# Reading an antibody interface on a Mucilaginibacter response regulator

The target is a response regulator from Mucilaginibacter, or possibly one domain of it: MKRILLISTDATVQELLCANSSLLNAEVEVNECTQDLLQKIKQHKPDVLVIDFILNDENGGGLCHQVKSDPQLRDLPIVLLSEYTTIDRIATKFGCDAIVNKPTDVQHLAAAIINLLQPHHAH

The starting binder is an antibody Fv: VH: QVQLQQPGAELVQPGTSVRLSCKASGYTFTDYFMHWVKQRPGQGLEWIGEIDPETGKANYNEKFKTKATLTVDKSSSTAYMQLSSLTSEDSAVYYCTRFNQPLFPIKYWGQGTLVTVSA VL: DIQMTQSPASLSASVGETVTITCRASGNIGIFLAWYQQKQGKSPQLLVYNAKKLADGVPSRFSGSESGTQYSLKINSLQPEDFGSYYCQHLFELPFTFGSGTKLELK

Modelled complex:
């Protein structure tokens, strides 16, 4: 069973993912705190990371960059959630693998997650 | 530690051009946009523009679109701003800056280059 | 372009006083507002980001607040090192315009 780690204080996104975990065939773990995040990710060993851009104590794009800069986590797929379309011009600097714009629904968010959980082959 | 190193001063003639440099260290140069800010003596701050060091693509404040040209040299981790057709209005301190992230504010400032356009 | 109207342009105060500086955005910028302090002869330094969050090492006597398109920086119990210039900047969309600045001077 796949493991999803959600880093968000957004109750709507939390409910959306948790209520639809069977559709994703995944366990969903929610974390609202960014302290010691890299260590928590290494211990949790998720298959995909979903990070909200706006967090209480930190910018989620910066967290994405930190994760992708770590040699052990470089290949971890990341979905970045944002209510602000202005981040699109700079998304490549975060290193996230997908951006989902809020407000979102289960179809759009699940599609992004499922796509990242599949093997990545160019064709 | 992130550092943005700029020359302290440039004395230039009206009608000429000057190229200001900003050498970055302590981070991966191509991972972050470089921004430039103008401050005339005793006055406020003006955002000039930004450049993506990876692609060389720049975006400008319309006020500066014909005055400033932003470039980078990836091999030396150095950003450049050329100011053309200099007038006394261009006499100012020019900062290169790096945002922490795109919607995070400017966290790292160069020490600034004082450009003086003398008659 | 979104403009930032900053007031007052200058402010005289004594050590120990509480002062408030305001910026009004000409459009909706949400939380994407920063405050900077600039001491004479120095580069600006970040004080507040996301409208209300204190940057690392900034004393708790500084606070940011927002109401609609109005943003405020409050400095409780002024210290000698707080005198200088203050600027807001929005970070919502290009260009990232600054407020005109507030010079905070010792009375």
């Amino acid at each position: 069973m796949k493991r999803i780690l959600l880093i968000s204080t957004d109750a709507t996104v939390q409910e959306l993912l948790c209520a639809n975990s069977s559709l994703l065939n995944a366990e969903v773990e929610v974390n609202e705190c960014t302290q010691d995040l890299l260590q928590k990710i290494k211990q949790h060993k998720p298959d995909v990371l979903v990070i909200d851009f706006i967090l209480n104590d930190e910018n989620g794009g910066g967290l994405c960059h930190q994760v992708k800069s770590d040699p052990q986590l470089r290949d971890l797929p990341i979905v970045l959630l944002s209510e602000y379309t202005t981040i699109d011009r700079i998304a490549t600097k975060f290193g996230c693998d997908a951006i989902v714009n809020k407000p979102t629904d289960v179809q759009h968010l699940a599609a992004a997650i499922i796509n990242l959980l599949q093997p990545h082959h160019a064709h | 530690q992130v550092q943005l190193q700029q020359p302290g001063a440039e004395l230039v003639q009206p009608g000429t051009s000057v190229r200001l440099s900003c050498k970055a260290s302590g981070y991966t140069f191509t991972d972050y946009f470089m921004h430039w800010v103008k401050q005339r003596p005793g006055q406020g701050l003006e955002w000039i523009g930004e450049i993506d060091p990876e692609t060389g693509k720049a975006n400008y404040n319309e006020k500066f679109k014909t005055k400033a040209t932003l470039t980078v040299d990836k091999s030396s981790s150095t950003a450049y701003m050329q100011l053309s057709s200099l007038t006394s209005e261009d006499s100012a301190v020019y900062y290169c800056t790096r945002f922490n992230q795109p919607l995070f504010p400017i966290k790292y400032w160069g020490q600034g280059t004082l450009v003086t356009v003398s008659a | 372009d979104i403009q930032m109207t900053q007031s007052p342009a200058s402010l005289s105060a004594s050590v120990g006083e509480t002062v408030t500086i305001t910026c009004r955005a000409s459009g909706n910028i949400g939380i994407f507002l920063a405050w900077y302090q600039q001491k004479q002869g120095k580069s600006p330094q970040l004080l507040v980001y996301n409208a209300k969050k204190l940057a690392d090492g900034v004393p708790s006597r500084f606070s940011g607040s927002e109401s609609g398109t109005q943003y405020s920086l409050k400095i409780n119990s002024l210290q000698p090192e707080d005198f200088g210039s203050y600027y807001c900047q929005h970070l919502f969309e290009l260009p990232f315009t600054f407020g005109s600045g507030t010079k905070l001077e010792l009375k």

Numbering runs sequentially along each chain. Residues marked VH or VL are the binder's, and unmarked ones are the target's. Every structure here, and every gain, loss or tie, is a computational estimate rather than a measurement.

The site includes a loop from F53 to N59, with acidic D57 and E58, and a second loop carrying Y84 and T86. Beside them, a helix presents hydrophobic I87, I90 and F94 along with basic R89 and K93. At the start, VH mainly meets the helix, while VL lies mostly against the loops.

## 1. VL K53N

VL K53, in CDR-L2, only grazes N56. May I ask whether replacing it with asparagine is bad news for predicted binding?

Result: Yes, it's bad news, and the starting design stays. The mutant has no reliable pose to inspect, but the lysine's charge may help attract nearby D57 and E58.

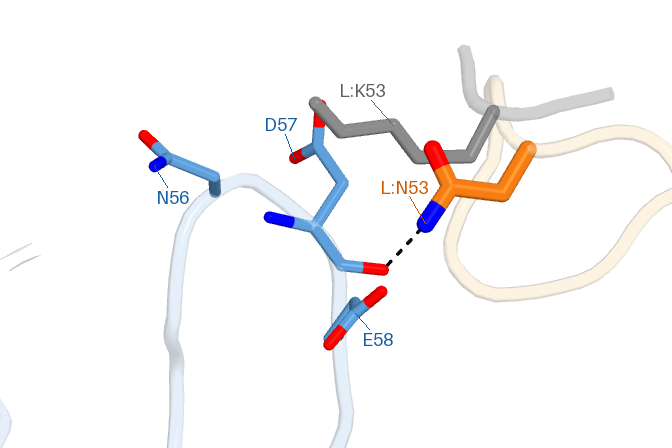
VL K53N near N56, D57 and E58, with the old side chain gray, the new one orange and target residues blue. The close-ups each come from a single predicted structure, whose polar contacts are dashed; a bond that most other predictions lack is treated as absent in the text.

## 2. VH P102F

VH P102, in CDR-H3, rests against F94. Phenylalanine here: keep or toss?

Result: Keep; predicted binding improves. The pose shifts, and the ring reaches F53, I87, I90 and F94 while its backbone hydrogen-bonds to N59. VH N100, L103 and Q101 gain helix contacts, though VH L103 leaves F53 and VH F104 leaves N59. A large aromatic probably covers this hydrophobic patch better than proline can.

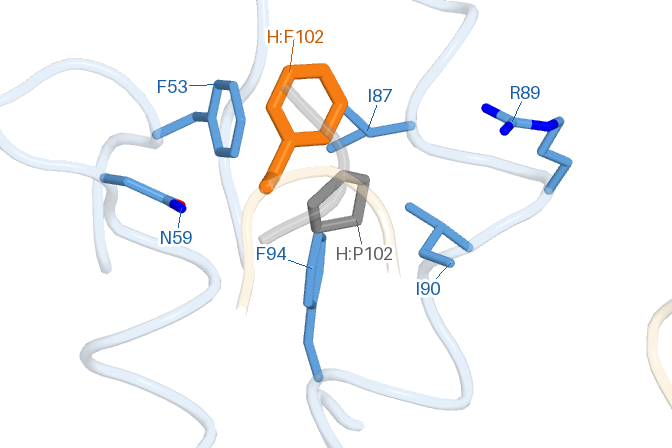
VH P102F with F53, N59, I87, R89, I90 and F94.

## 3. VH N100K

VH N100 now lies against I90 and K93. How does a lysine mutant stack up against the best design so far?

Result: Far behind in predicted binding, with no trustworthy pose. A longer, positively charged side chain beside K93 plausibly brings both crowding and repulsion.

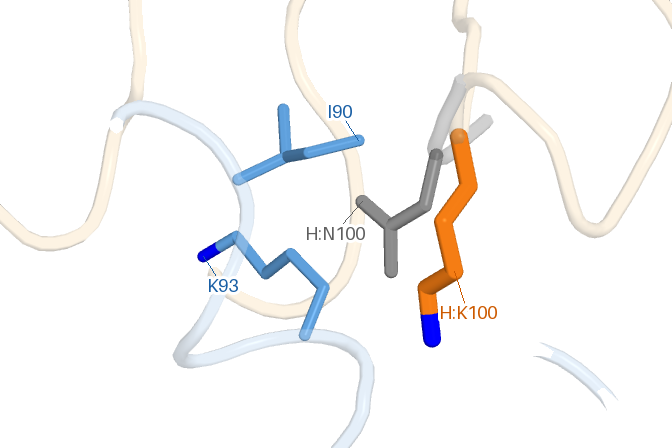
VH N100K beside I90 and K93.

## 4. VH F33A/L103T/F104S

VH F33 contacts I90 and K93, VH L103 contacts K93 and F94, and VH F104 brushes H65. Is shrinking all three bad news?

Result: Yes, very bad news for predicted binding, and the pose becomes uncertain. Losing so much nonpolar surface is a likely cause, though no single mutation can be blamed.

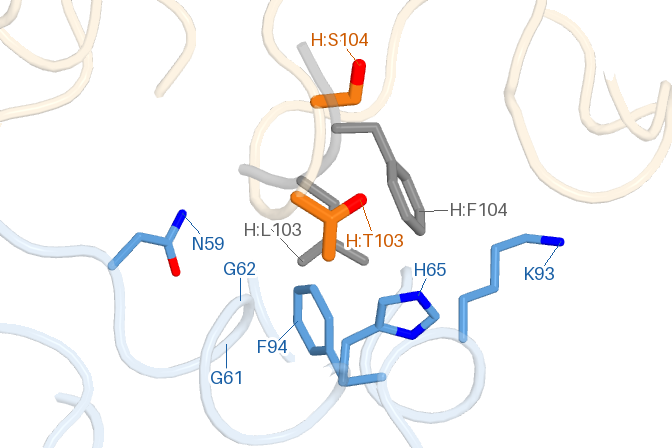
VH L103T/F104S near N59, G62, H65, K93 and F94.

## 5. VL G30Y

VL G30, in CDR-L1, has no lasting contact with the target. Do we keep or toss a tyrosine here?

Result: Keep; modelled binding improves. The tyrosine lies against I54 and Y84 and hydrogen-bonds to Y84. VL I31 now touches E58, and VL K52 and K53 form salt bridges with D57 and E58, respectively. The ring seems to fill unused space and settle VL against both loops.

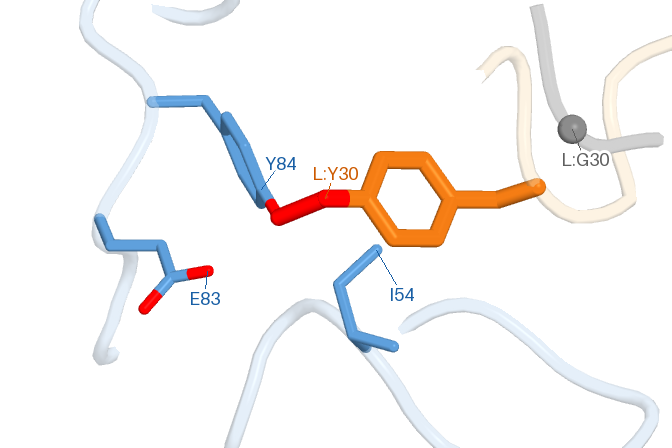
VL G30Y with I54, E83 and Y84.

## 6. VH D31E

VH D31, in CDR-H1, makes only glancing contact with K93. Where does the longer glutamate stand against the best design so far?

Result: Roughly level in predicted binding, so aspartate stays. Glutamate also just grazes K93, offering the same charge and no new interaction.

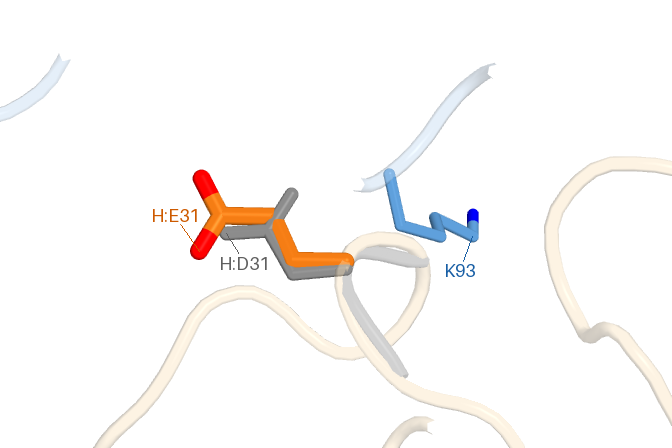
VH D31E near K93.

## 7. VH T30W/E50Q/Q101D

The backbone of VH T30 hydrogen-bonds to K93. VH E50 forms a salt bridge with R89, and VH Q101 hydrogen-bonds to that same arginine. Would this triple mutation harm binding?

Result: Yes, the predicted loss is large, and no dependable pose emerges. Neutralizing VH E50 removes a charge pair, but the bulky tryptophan or the shorter, charged aspartate could also be responsible.

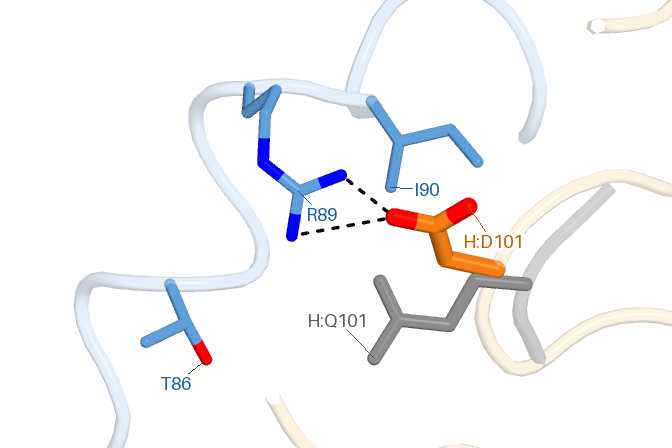
VH Q101D near T86, R89 and I90.

## 8. VH F102L/VL Y30T

VH F102 covers F53, I87, I90 and F94. VL Y30 touches I54 and Y84, with a hydrogen bond to the latter. Smaller residues at both: keep or toss?

Result: Toss; predicted binding worsens. Leucine retains most contacts, including the backbone bond to N59, but misses I87. Threonine still touches Y84 but loses I54 and the hydrogen bond. Either loss of reach could explain the drop.

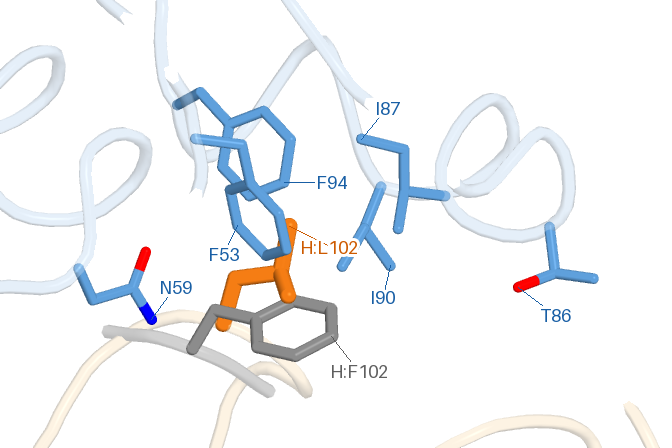
VH F102L with F53, N59, I87, I90 and F94.

## 9. VL I31Y/L94I

VL I31 sits against E58, and VL L94, in CDR-L3, against R89. How does this double mutant compare with the best design so far?

Result: Ahead in predicted binding, and both mutations carry forward. The tyrosine lies along D57 and E58 and hydrogen-bonds to the backbone of L55, E58 and N59. Isoleucine preserves the R89 contact. A loop's exposed backbone suits tyrosine's hydroxyl, although this pair alone cannot assign the credit.

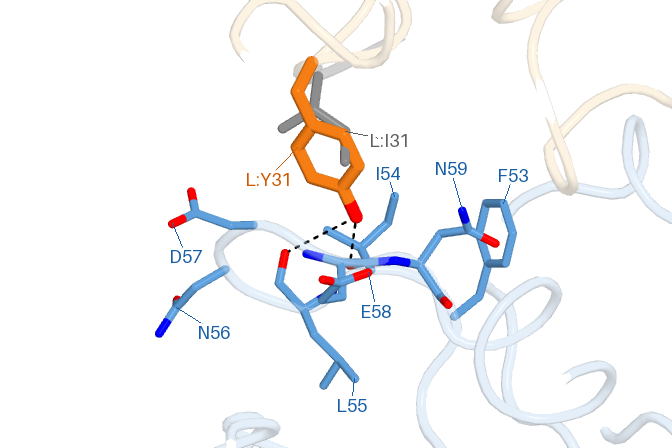
VL I31Y against the loop from F53 to N59.

## 10. VL Y30S

VL Y30 still contacts I54 and hydrogen-bonds to Y84. Is serine, a hydroxyl without the ring, bad news?

Result: Yes, computed binding worsens. Serine scarcely reaches I54 and loses Y84, and VL I94 slips off R89. With glycine and threonine also in poorer designs, this position appears to need the ring's reach and surface.

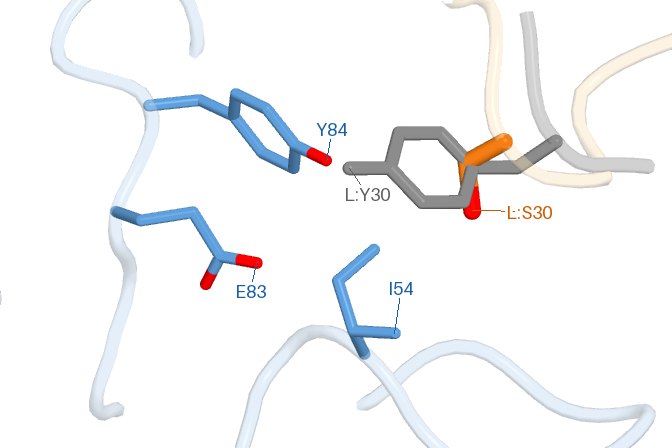
VL Y30S with I54, E83 and Y84.

## 11. VH F33L/VL F32H/VL F92S

VH F33 contacts I90 and K93, VL F32 contacts F53, I54 and N59, and VL F92 contacts Y84. Replacing all three phenylalanines: keep or toss?

Result: Keep all three; predicted binding improves. Leucine and serine retain their predecessors' partners. Histidine gives up I54 but touches F53, N59 and Y84, hydrogen-bonding to the last two. CDR-H3 also adjusts: VH N100 leaves I90 and K93, VH Q101 trades its R89 bond for contact with K93, and VH F102 reaches G62. A polar ring plausibly suits the space between the loops, but its contribution is not isolated.

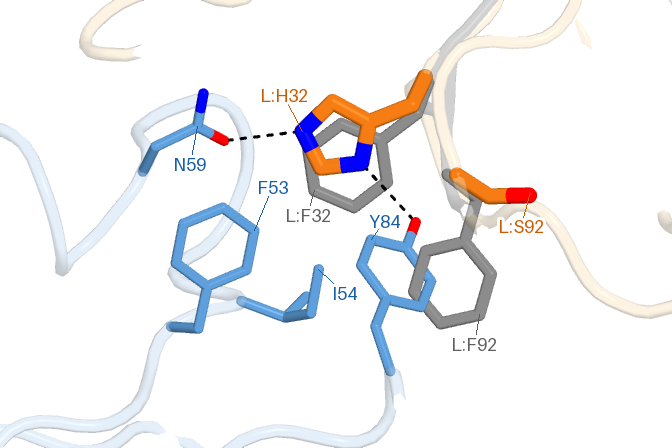
VL F32H/F92S with F53, I54, N59 and Y84, the old binder laid onto the new pose.

## 12. VL I94L

VL I94 rests on T86 and R89, and its backbone hydrogen-bonds to T86. How does a return to leucine stack up?

Result: Roughly level in the prediction, so isoleucine stays. Leucine makes the same contacts, although VL F96 loses touch with R89. The two seem interchangeable, which suggests that VL I31Y drove the gain in mutant 9.

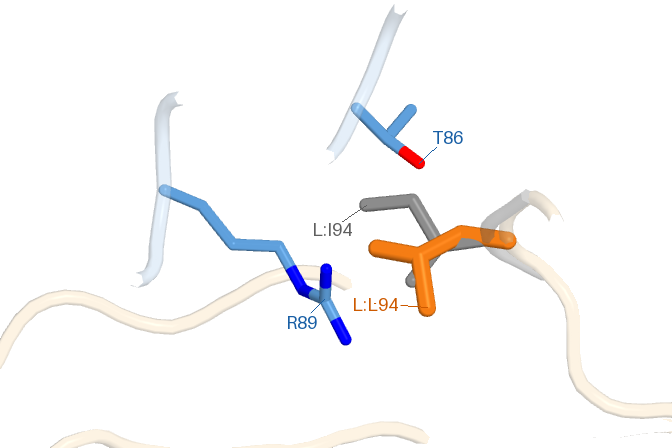
VL I94L with T86 and R89.

## 13. VL S92K

VL S92 sits against Y84. May I ask whether lysine here spells trouble?

Result: Yes, predicted binding falls sharply. Lysine still touches Y84, but the VL I29 backbone loses its hydrogen bond to that residue, and VL Y31 loses N56 and D57. The long, charged side chain may unsettle neighboring CDR-L1.

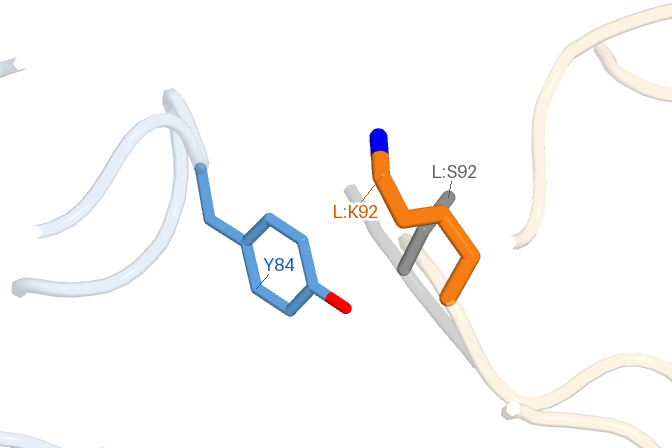
VL S92K beside Y84.

## 14. VH F99H

VH F99, at the base of CDR-H3, only skims R89. Histidine: keep or toss?

Result: Toss; modelled binding worsens. Histidine makes no lasting target contact. VL Y31 and H32 lose their hydrogen bonds to N59, while the VH Q101 backbone gains one. The phenylalanine may matter indirectly, by supporting the surrounding binder loops.

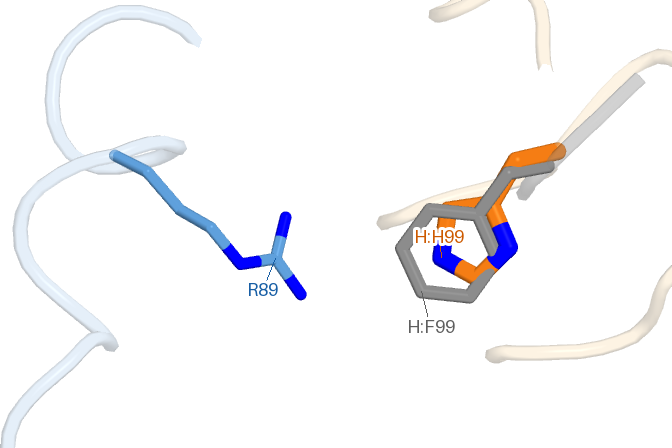
VH F99H near R89.

## 15. VH F102L/F104I

By now VH F102 lies against G62, H65, K93 and F94, and VH F104 against F53 and I90. How does a mutant with aliphatic residues at both compare?

Result: Far behind in predicted binding. Leucine loses K93, isoleucine has no stable target contact, and VL Y31 and H32 again lose their bonds to N59. Hydrophobicity alone seems insufficient without the rings' size and shape. The drop exceeds that of mutant 8, which also had VH F102L, but the designs differ too much to single out VH F104I.

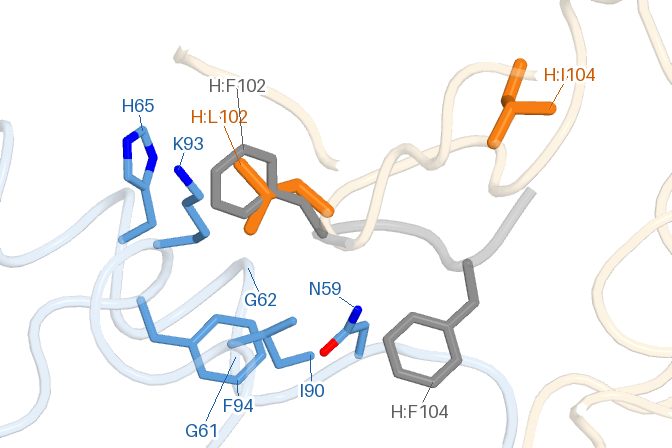
VH F102L/F104I with N59, G62, H65, I90, K93 and F94.

## 16. VL S92N

VL S92 remains in contact with Y84. Is asparagine, uncharged and only a little larger, bad news?

Result: Yes, the predicted drop is large. Asparagine adds a hydrogen bond to Y84, but the VL I29 backbone loses its own, as happened with lysine. VH L33 also leaves K93. Serine probably best preserves the present arrangement around Y84. Size may not be the whole story, since earlier designs accommodated phenylalanine here.

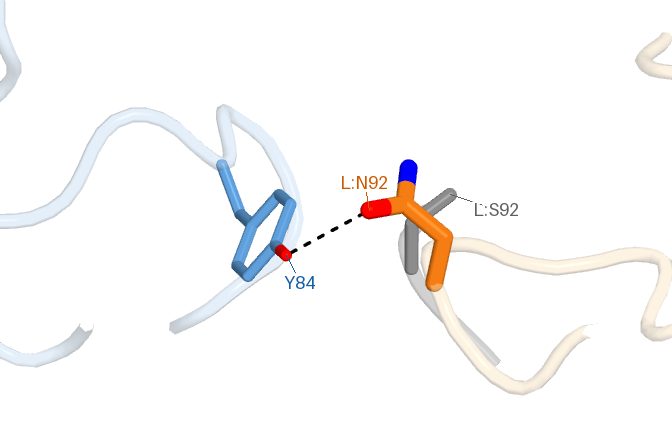
VL S92N beside Y84.

## 17. VH P105R

VH P105, in CDR-H3, makes no sustained contact with the target. Arginine here: keep or toss?

Result: Keep; predicted binding improves. Arginine makes no sustained contact either. VH F104 gains N59 and VL K53 forms a salt bridge with E58, while the VL Y31 bond to N59 and some packing by VL H32 and F96 disappear. These contacts do not clearly explain the gain. Removing proline may let the loop relax, or the charge may favor the target's acidic loop from a distance.

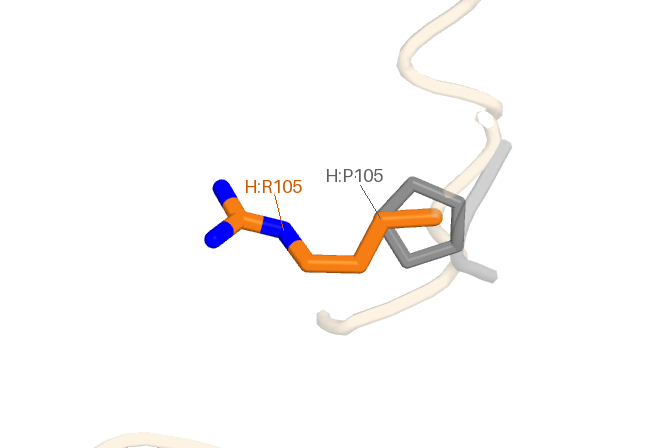
VH P105R, with no target residue close enough to be drawn.

## What this target wants

The best design overall carries VH F33L/P102F/P105R and VL G30Y/I31Y/F32H/F92S/L94I. Its predicted binding is far better than that of the start, and its interface is modelled with confidence.

Its sequence is: VH: QVQLQQPGAELVQPGTSVRLSCKASGYTFTDYLMHWVKQRPGQGLEWIGEIDPETGKANYNEKFKTKATLTVDKSSSTAYMQLSSLTSEDSAVYYCTRFNQFLFRIKYWGQGTLVTVSA VL: DIQMTQSPASLSASVGETVTITCRASGNIYYHLAWYQQKQGKSPQLLVYNAKKLADGVPSRFSGSESGTQYSLKINSLQPEDFGSYYCQHLSEIPFTFGSGTKLELK

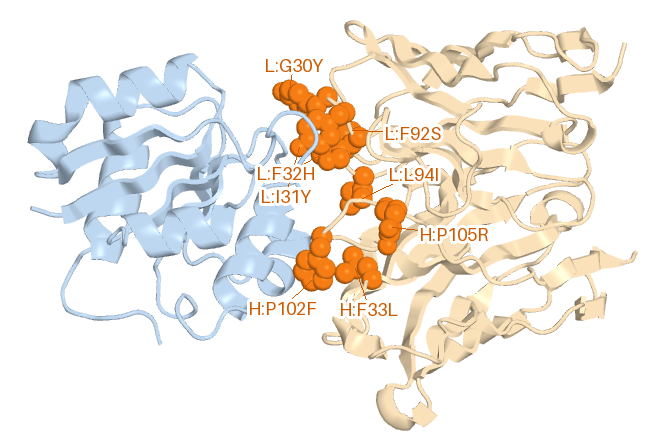
The final complex, with the target pale blue, the binder pale orange and side chains that differ from the start as orange spheres.

On the helical side, the predictions favor aromatic rings in CDR-H3: VH F102 against G62, H65, K93 and F94, and VH F104 against F53, N59 and I90. Leucine serves at VH 33. Acidic residues meet the basic ones throughout the improvements, VH E50 pairing with R89 and VH D52 and E54 with K93, though none is tested alone.

Against the loops, the predictions favor rings that can also hydrogen-bond: VL Y30 by I54 and Y84, VL Y31 along the backbone at L55 and E58, and VL H32 between N59 and Y84. They prefer lysine at VL 53, facing D57 and E58, and serine at VL 92, while VL E93 bonds to T85 and T86. Leucine or isoleucine suits VL 94, and either acid suits VH 31. Phenylalanine at VH 99 and arginine at VH 105 are favored despite little or no direct contact.

The predictions argue against lysine at VH 100, lysine or asparagine at VL 92, and shrinking the rings at VL 30 or in CDR-H3. They also caution that a new hydrogen bond is no gain if it disturbs the contacts around it.